The target, a DUF5082 domain-containing protein from Streptococcus: MASYEKLRALSQALYNATAEVTRLGGEISKLKAIHKKLKNKSTAIDYVVTLSENIAGEKYDDEKEQEKKDLDSLRQIILKKKREILSLLNTKIQNLEADLETAKDVESNARDALNTALAS

The starting design, an 89-residue minibinder: SSEELYEANEDFKEKVESFVEKVKKLDKSDKEAVEELKSEFKELLEIAKELFKKVDEEDDDDSLESVFAAIIFILAGLDLTEALIEILQ

Predicted starting complex, target first:
């Protein structure tokens, strides 16, 4: 026979498990939205490359060469960091998705335990 | 700290937004105004280089604050690049 203390503990475990599933789902959704936004910003990088090549083809002096170097320097910094951050976001999302599957299993087990105790 | 890095990148973003607005209003026939904005770009580029070094030095890629700081940097850097291209056209 399931005691009141056992039923209360099982209800609390289910509540905590459900809260963790909700928390992880929200975090994953937020990171996926950020990843999509950052990935979709790639057209500005493509435009920079094309225009840099066109500038290089016009005429040359020291001032124009320095402007090209400054543009290339900024482009390289941005592309390197973007690549790194997209990779890190993917890894973090994958880890959180694994945690979510674990949390869903805990929630399912907690629900089953409570239902079994209530039926006894 | 990750909070200081995030705030520095927000500050950079604001400076880039202000610069972009100046570029939109630029009269390209006004050579003094063009040279002024090119000089301002060089200042912003140095800020961007310094922020990039700080992001690399933190090397705590698991921090959400560090990730958000880098995203702010990337988006602001793209806007800065587009603004320079507009000046050069």
């Amino acid at each position: 026979m399931a005691s009141y203390e056992k039923l209360r503990a099982l209800s609390q475990a289910l509540y905590n498990a459900t809260a963790e599933v909700t928390r992880l789902g929200g975090e994953i959704s937020k990171l996926k939205a950020i990843h999509k936004k950052l990935k979709n910003k790639s057209t500005a990088i493509d435009y920079v490359v094309t225009l840099s090549e066109n500038i290089a083809g016009e005429k040359y002096d020291d001032e124009k060469e320095q402007e090209k170097k400054d543009l290339d320097s900024l482009r390289q910094i941005i592309l390197k960091k973007k690549r790194e951050i997209l990779s890190l976001l993917n890894t973090k999302i994958q880890n959180l998705e694994a945690d979510l599957e674990t949390a869903k299993d805990v929630e399912s087990n907690a629900r089953d335990a409570l239902n079994t105790a209530l039926a006894s | 700290s990750s909070e200081e890095l995030y705030e520095a990148n927000e500050d950079f973003k604001e400076k880039v937004e202000s610069f972009v607005e100046k570029v939109k209003k630029l009269d390209k026939s006004d050579k003094e105004a063009v040279e002024e904005l090119k000089s301002e770009f060089k200042e912003l580029l140095e800020i961007a280089k310094e922020l990039f070094k700080k992001v690399d030095e933190e090397d705590d890629d698991d921090s959400l604050e560090s990730v958000f700081a880098a995203i702010i940097f990337i988006l602001a850097g793209l806007d800065l690049t587009e603004a320079l291209i507009e000046i050069l056209q």

The site was mostly helical, with a hydrophobic surface formed by target residues such as Ile34, Leu38, Leu71, Leu74, Ile77, Ile85 and Leu88. Among them lay the basic Lys41, Lys81, Lys82 and Lys92 and the acidic Glu67 and Asp70. The binder met this surface with its second and third helices and the loop between them.

All structures and changes in binding described here came from computation, not experiment. Each step was built on and compared with the parent, meaning the best design so far.

The first step, L45Y in the binder's second helix, left predicted binding about unchanged. Leu45 had rested against target Asp70 and Leu74. The variant could not be placed reliably, so the tyrosine's contacts were unknown, and leucine stayed.

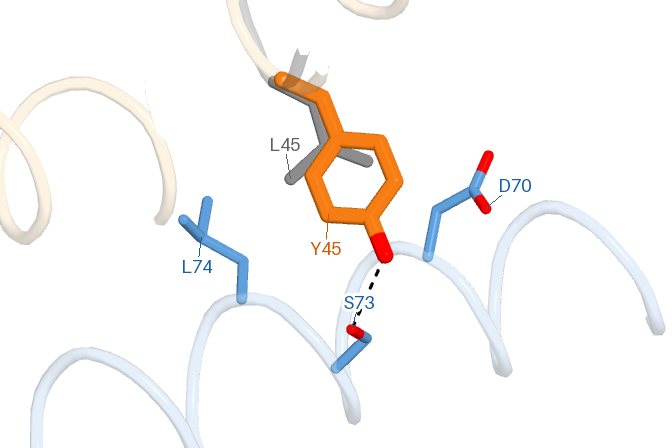
L45Y, with the old side chain in gray, the new one in orange, and target Asp70, Ser73 and Leu74 in blue. Throughout, dashed lines are the polar contacts of just the one model drawn; the description keeps to bonds found in a majority of the models.

Together, L78G and I85M in the third helix were predicted to bind worse and were dropped. Binder Leu78 had touched target Lys41, Ile45 and Ile78, while binder Ile85 met target Val48, Leu51 and Leu71. No dependable structure emerged. Glycine may have cost packing and helix stability, but the two effects could not be separated.

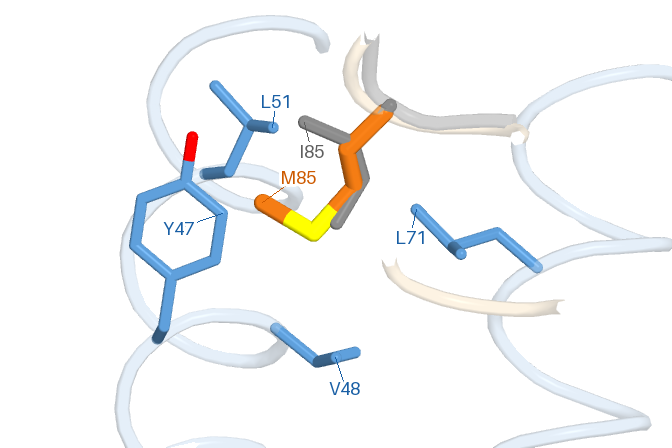
I85M near target Tyr47, Val48, Leu51 and Leu71, with the variant overlaid on the parent's pose.

Pairing I71V with L80P had a negative predicted effect, so the parent stood. Binder Ile71 had contacted target Ile34 and Ile85, and binder Leu80 had lain against target Leu74. The new arrangement was uncertain. Proline, which disrupts a helix's backbone hydrogen bonds, was a plausible cause, though it was not tried alone.

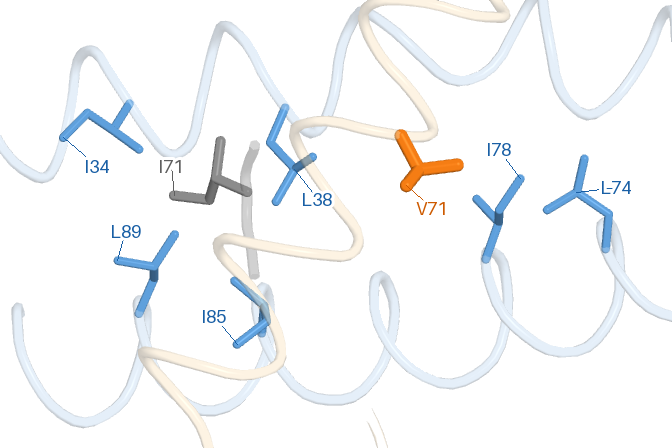
I71V superimposed on the parent's pose, among target residues including Ile34, Leu38 and Ile85.

F52W made the design less likely to bind, by the model, and was set aside. On the second helix, Phe52 had fitted against target Ile77, Lys80 and Lys81. Tryptophan's larger ring may have been hard to accommodate there, although the modelled complex was too uncertain to show it.

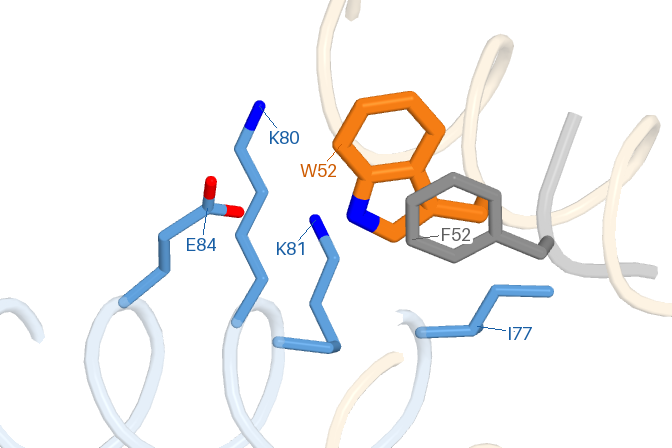
F52W beside target Ile77, Lys80, Lys81 and Glu84.

With K49R, also on the second helix, the predicted effect was neutral. Lys49 had only grazed target Ser73 and Ile77, whereas arginine formed a hydrogen bond to Ser73. Meanwhile, binder Lys42 lost its salt bridge to target Asp70, perhaps offsetting the gain. The parent kept its lysine.

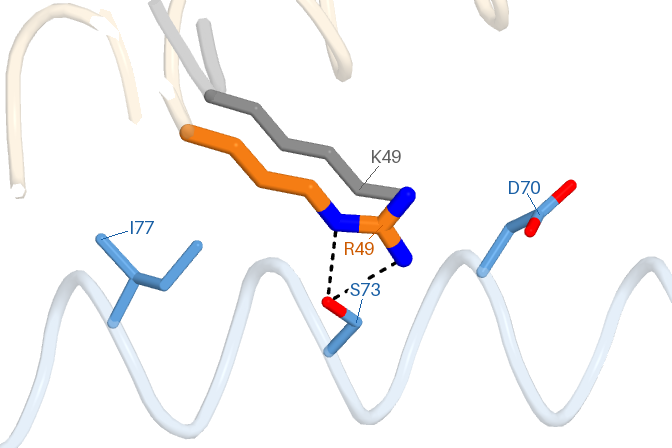
K49R with target Asp70, Ser73 and Ile77.

I74V was predicted to bind about as well as the parent and was not adopted. From the middle of the third helix, valine reached the same target residues as isoleucine: Leu38, Lys81, Lys82 and Ile85. The smaller branched side chain apparently sufficed. New contacts elsewhere, including a salt bridge from binder Asp62 to target Lys92, brought no clear advantage.

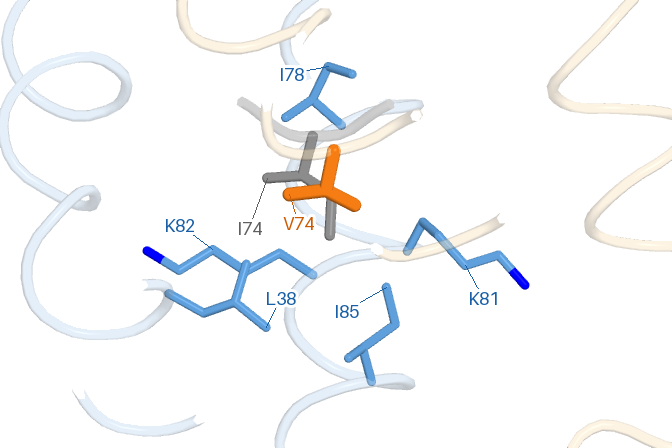
I74V among target Leu38, Ile78, Lys81, Lys82 and Ile85.

Next came I85V, roughly level with the parent by the score. Valine kept contact with target Leu71 but gave up Val48 and Leu51. The binder also lost its Lys42 bridge to target Asp70 and its Leu75 contact with target Lys41. These interactions seemed to matter little, but isoleucine remained.

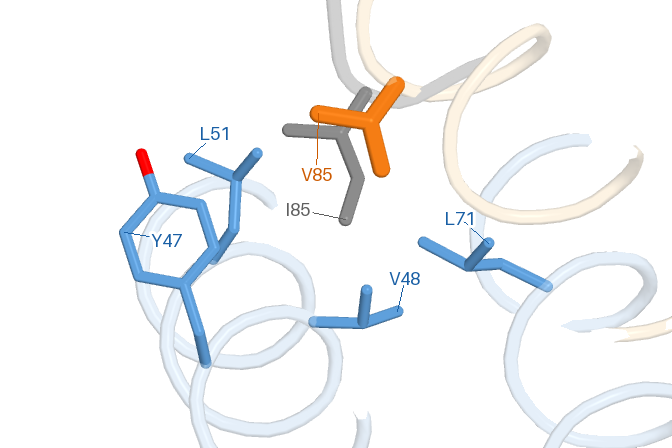
I85V facing target Tyr47, Val48, Leu51 and Leu71.

Predicted binding improved with D59F, which entered the parent. In the binder's loop, Asp59 had made no consistent contact, while phenylalanine settled against target Ile85 and Leu88. Covering those hydrophobic side chains probably outweighed the loss of a bridge from binder Asp56 to target Lys80, and the new proximity of binder Lys38 to the similarly charged target Lys64.

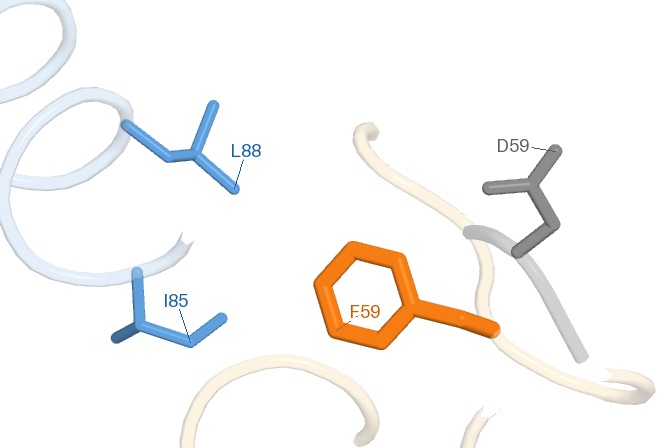
D59F next to target Ile85 and Leu88.

I71F was inferior by the score and was discarded. In this parent, binder Ile71 leaned on target Ile85. A rigid aromatic ring may have crowded the space between the helices, but there was no trustworthy structure to confirm that.

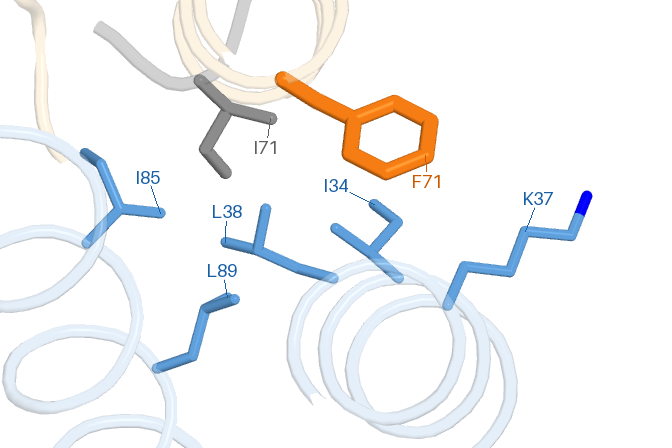
I71F with target Ile34, Lys37, Leu38, Ile85 and Leu89.

The predicted effect of L78E was positive, and it was carried forward. Binder Leu78 had been touching target Lys41, Thr43 and Ile78. Glutamate still lay along Lys41 and added a salt bridge to target Lys82. An acid likely suited this lysine-flanked spot because its carbon stem could pack while its tip paired with a charge. Binder Lys38 also no longer sat close to target Lys64.

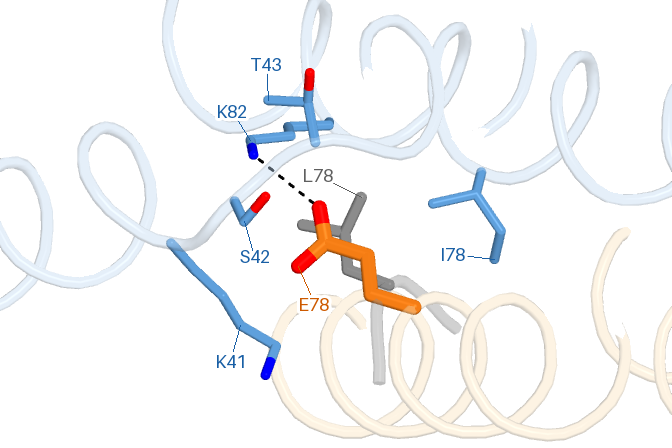
L78E near target Lys41, Ser42, Thr43, Ile78 and Lys82.

D62N made no real difference to predicted binding, so aspartate stayed. Both residues merely brushed target Lys92 from the binder's loop, which suggested that the charge had been contributing little in this parent.

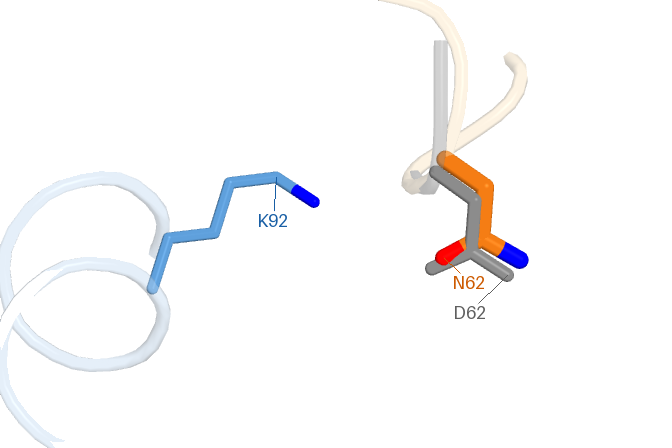
D62N alongside target Lys92.

The F52D variant was predicted to bind better and became the parent. Phenylalanine had lain against target Ile77, Lys80 and Lys81; aspartate retained the Ile77 contact and formed a salt bridge with Lys81. Given the tryptophan result, matching charge appeared more useful here than adding bulk. Other packing shifted too, with binder Phe73 replacing Ala70 against target Lys81.

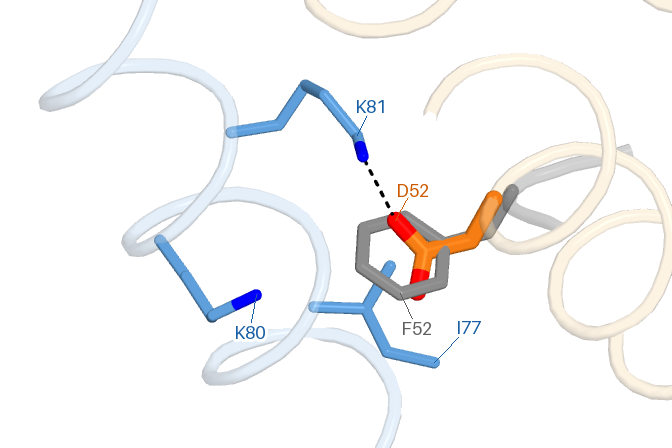
F52D with target Ile77, Lys80 and Lys81.

Combining K49N and L80K sharply reduced predicted binding, and neither was kept. Binder Lys49 had only skimmed target Ser73 and Ile77, while binder Leu80 made a hydrophobic contact with target Leu74. Putting a charge in that leucine's place was the likelier problem, though the paired substitutions and an unreliable structure left this open.

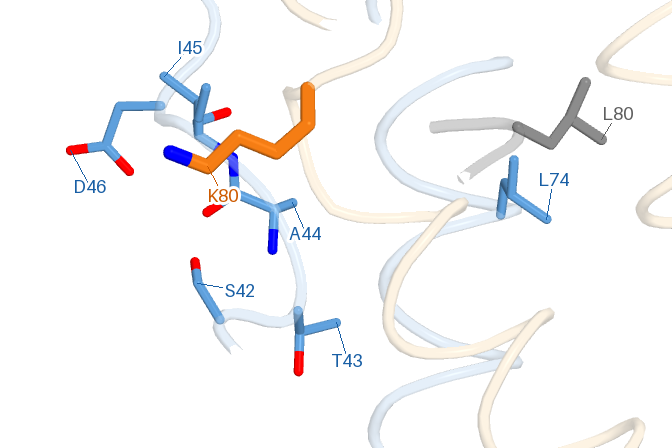
L80K mapped onto the parent's pose, near target residues including Ala44, Ile45 and Leu74.

D61I with I71A was more likely to bind, by the model, and both joined the parent. In the loop, Asp61 had touched target Leu88 and made a backbone hydrogen bond to Lys92; isoleucine nestled against target Leu88, Leu89 and Lys92. Binder Ile71, by now only loosely touching target Ile34, Leu38 and Ile85, gave way to an alanine seated on Leu38.

Elsewhere, binder Asp62 bridged to target Lys92, and binder Leu64 and Val67 reached target Lys30 and Leu31, respectively. A more hydrophobic loop and a smaller helix residue may have let this end sit closer, but neither substitution could be credited alone.

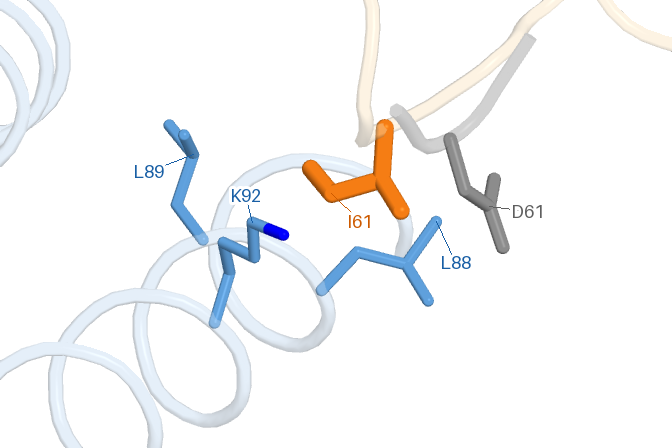
D61I beside target Leu88, Leu89 and Lys92, with the old binder laid onto the new pose.

For V67L plus E78Y, the predicted effect was negative, and the parent was retained. Binder residue 67 moved from target Leu31 and Ile34 to Leu89. Tyrosine kept glutamate's contacts with target Lys41 and Ile45 and added packing against Ile78 and Lys82, but the Lys82 salt bridge became a hydrogen bond. Binder Ile61, Leu64 and Ala71 also lost contacts. Either the missing charge pair or the disturbed packing could have been responsible.

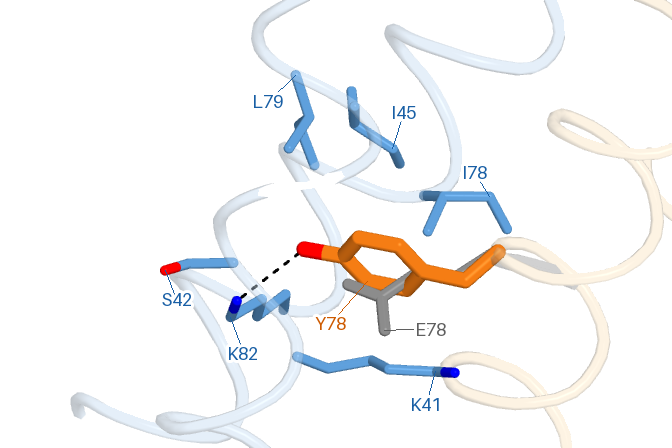
E78Y among target residues including Lys41, Ile45, Ile78 and Lys82.

L84G left predicted binding essentially unchanged and was not taken up. Near the end of the third helix, Leu84 had pressed against target Leu71, which glycine scarcely reached. Binder Phe73 lost touch with target Ile77, but binder Phe41 gained contacts with target Asp70 and Leu71, possibly compensating.

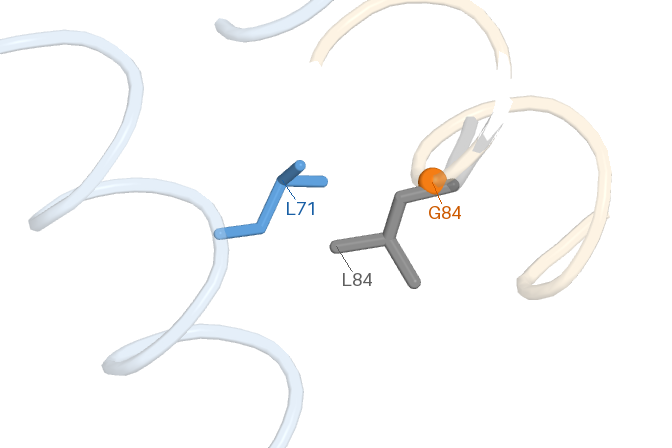
L84G opposite target Leu71.

The best design overall carried F52D, D59F, D61I, I71A and L78E, and was predicted to bind far better than the start, with a confidently modelled interface: SSEELYEANEDFKEKVESFVEKVKKLDKSDKEAVEELKSEFKELLEIAKELDKKVDEEFDIDSLESVFAAAIFILAGEDLTEALIEILQ

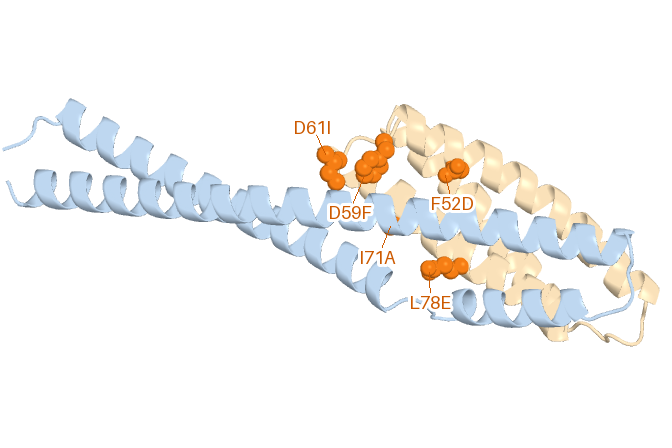
The final complex, with the target in pale blue, the binder in pale orange and side chains that differ from the start as orange spheres.

The predictions favored a binder that covered the target's hydrophobic surface and offered acids to the neighboring lysines. At the center, binder Phe41, Leu45 and Leu80 gathered around target Leu74, while binder Phe73 and Ile74 together covered target Leu38, Ile77, Ile78 and Ile85. Hydrophobic loop residues extended that coverage toward target Leu88 and Leu89. Binder Phe59 was supported on its own, and Ile61 only in combination with a small Ala71.

Acids were preferred at binder positions 52 and 78, where they paired with target Lys81 and Lys82 and each outranked the original hydrophobic residue. Binder Asp56, Asp62 and Asp79 made further bridges to target Lys81, Lys92 and Lys41, respectively. Binder positions 45, 49, 62, 74, 84 and 85 tolerated the single substitutions tried, without clear gain.

The predictions argued against tryptophan at binder position 52 and phenylalanine at 71. Less certainly, since these came in pairs, they also disfavored proline or lysine at 80 and glycine or tyrosine at 78. The preferred pattern was an unbroken third helix, a hydrophobic loop and acidic side chains within reach of the target's lysines.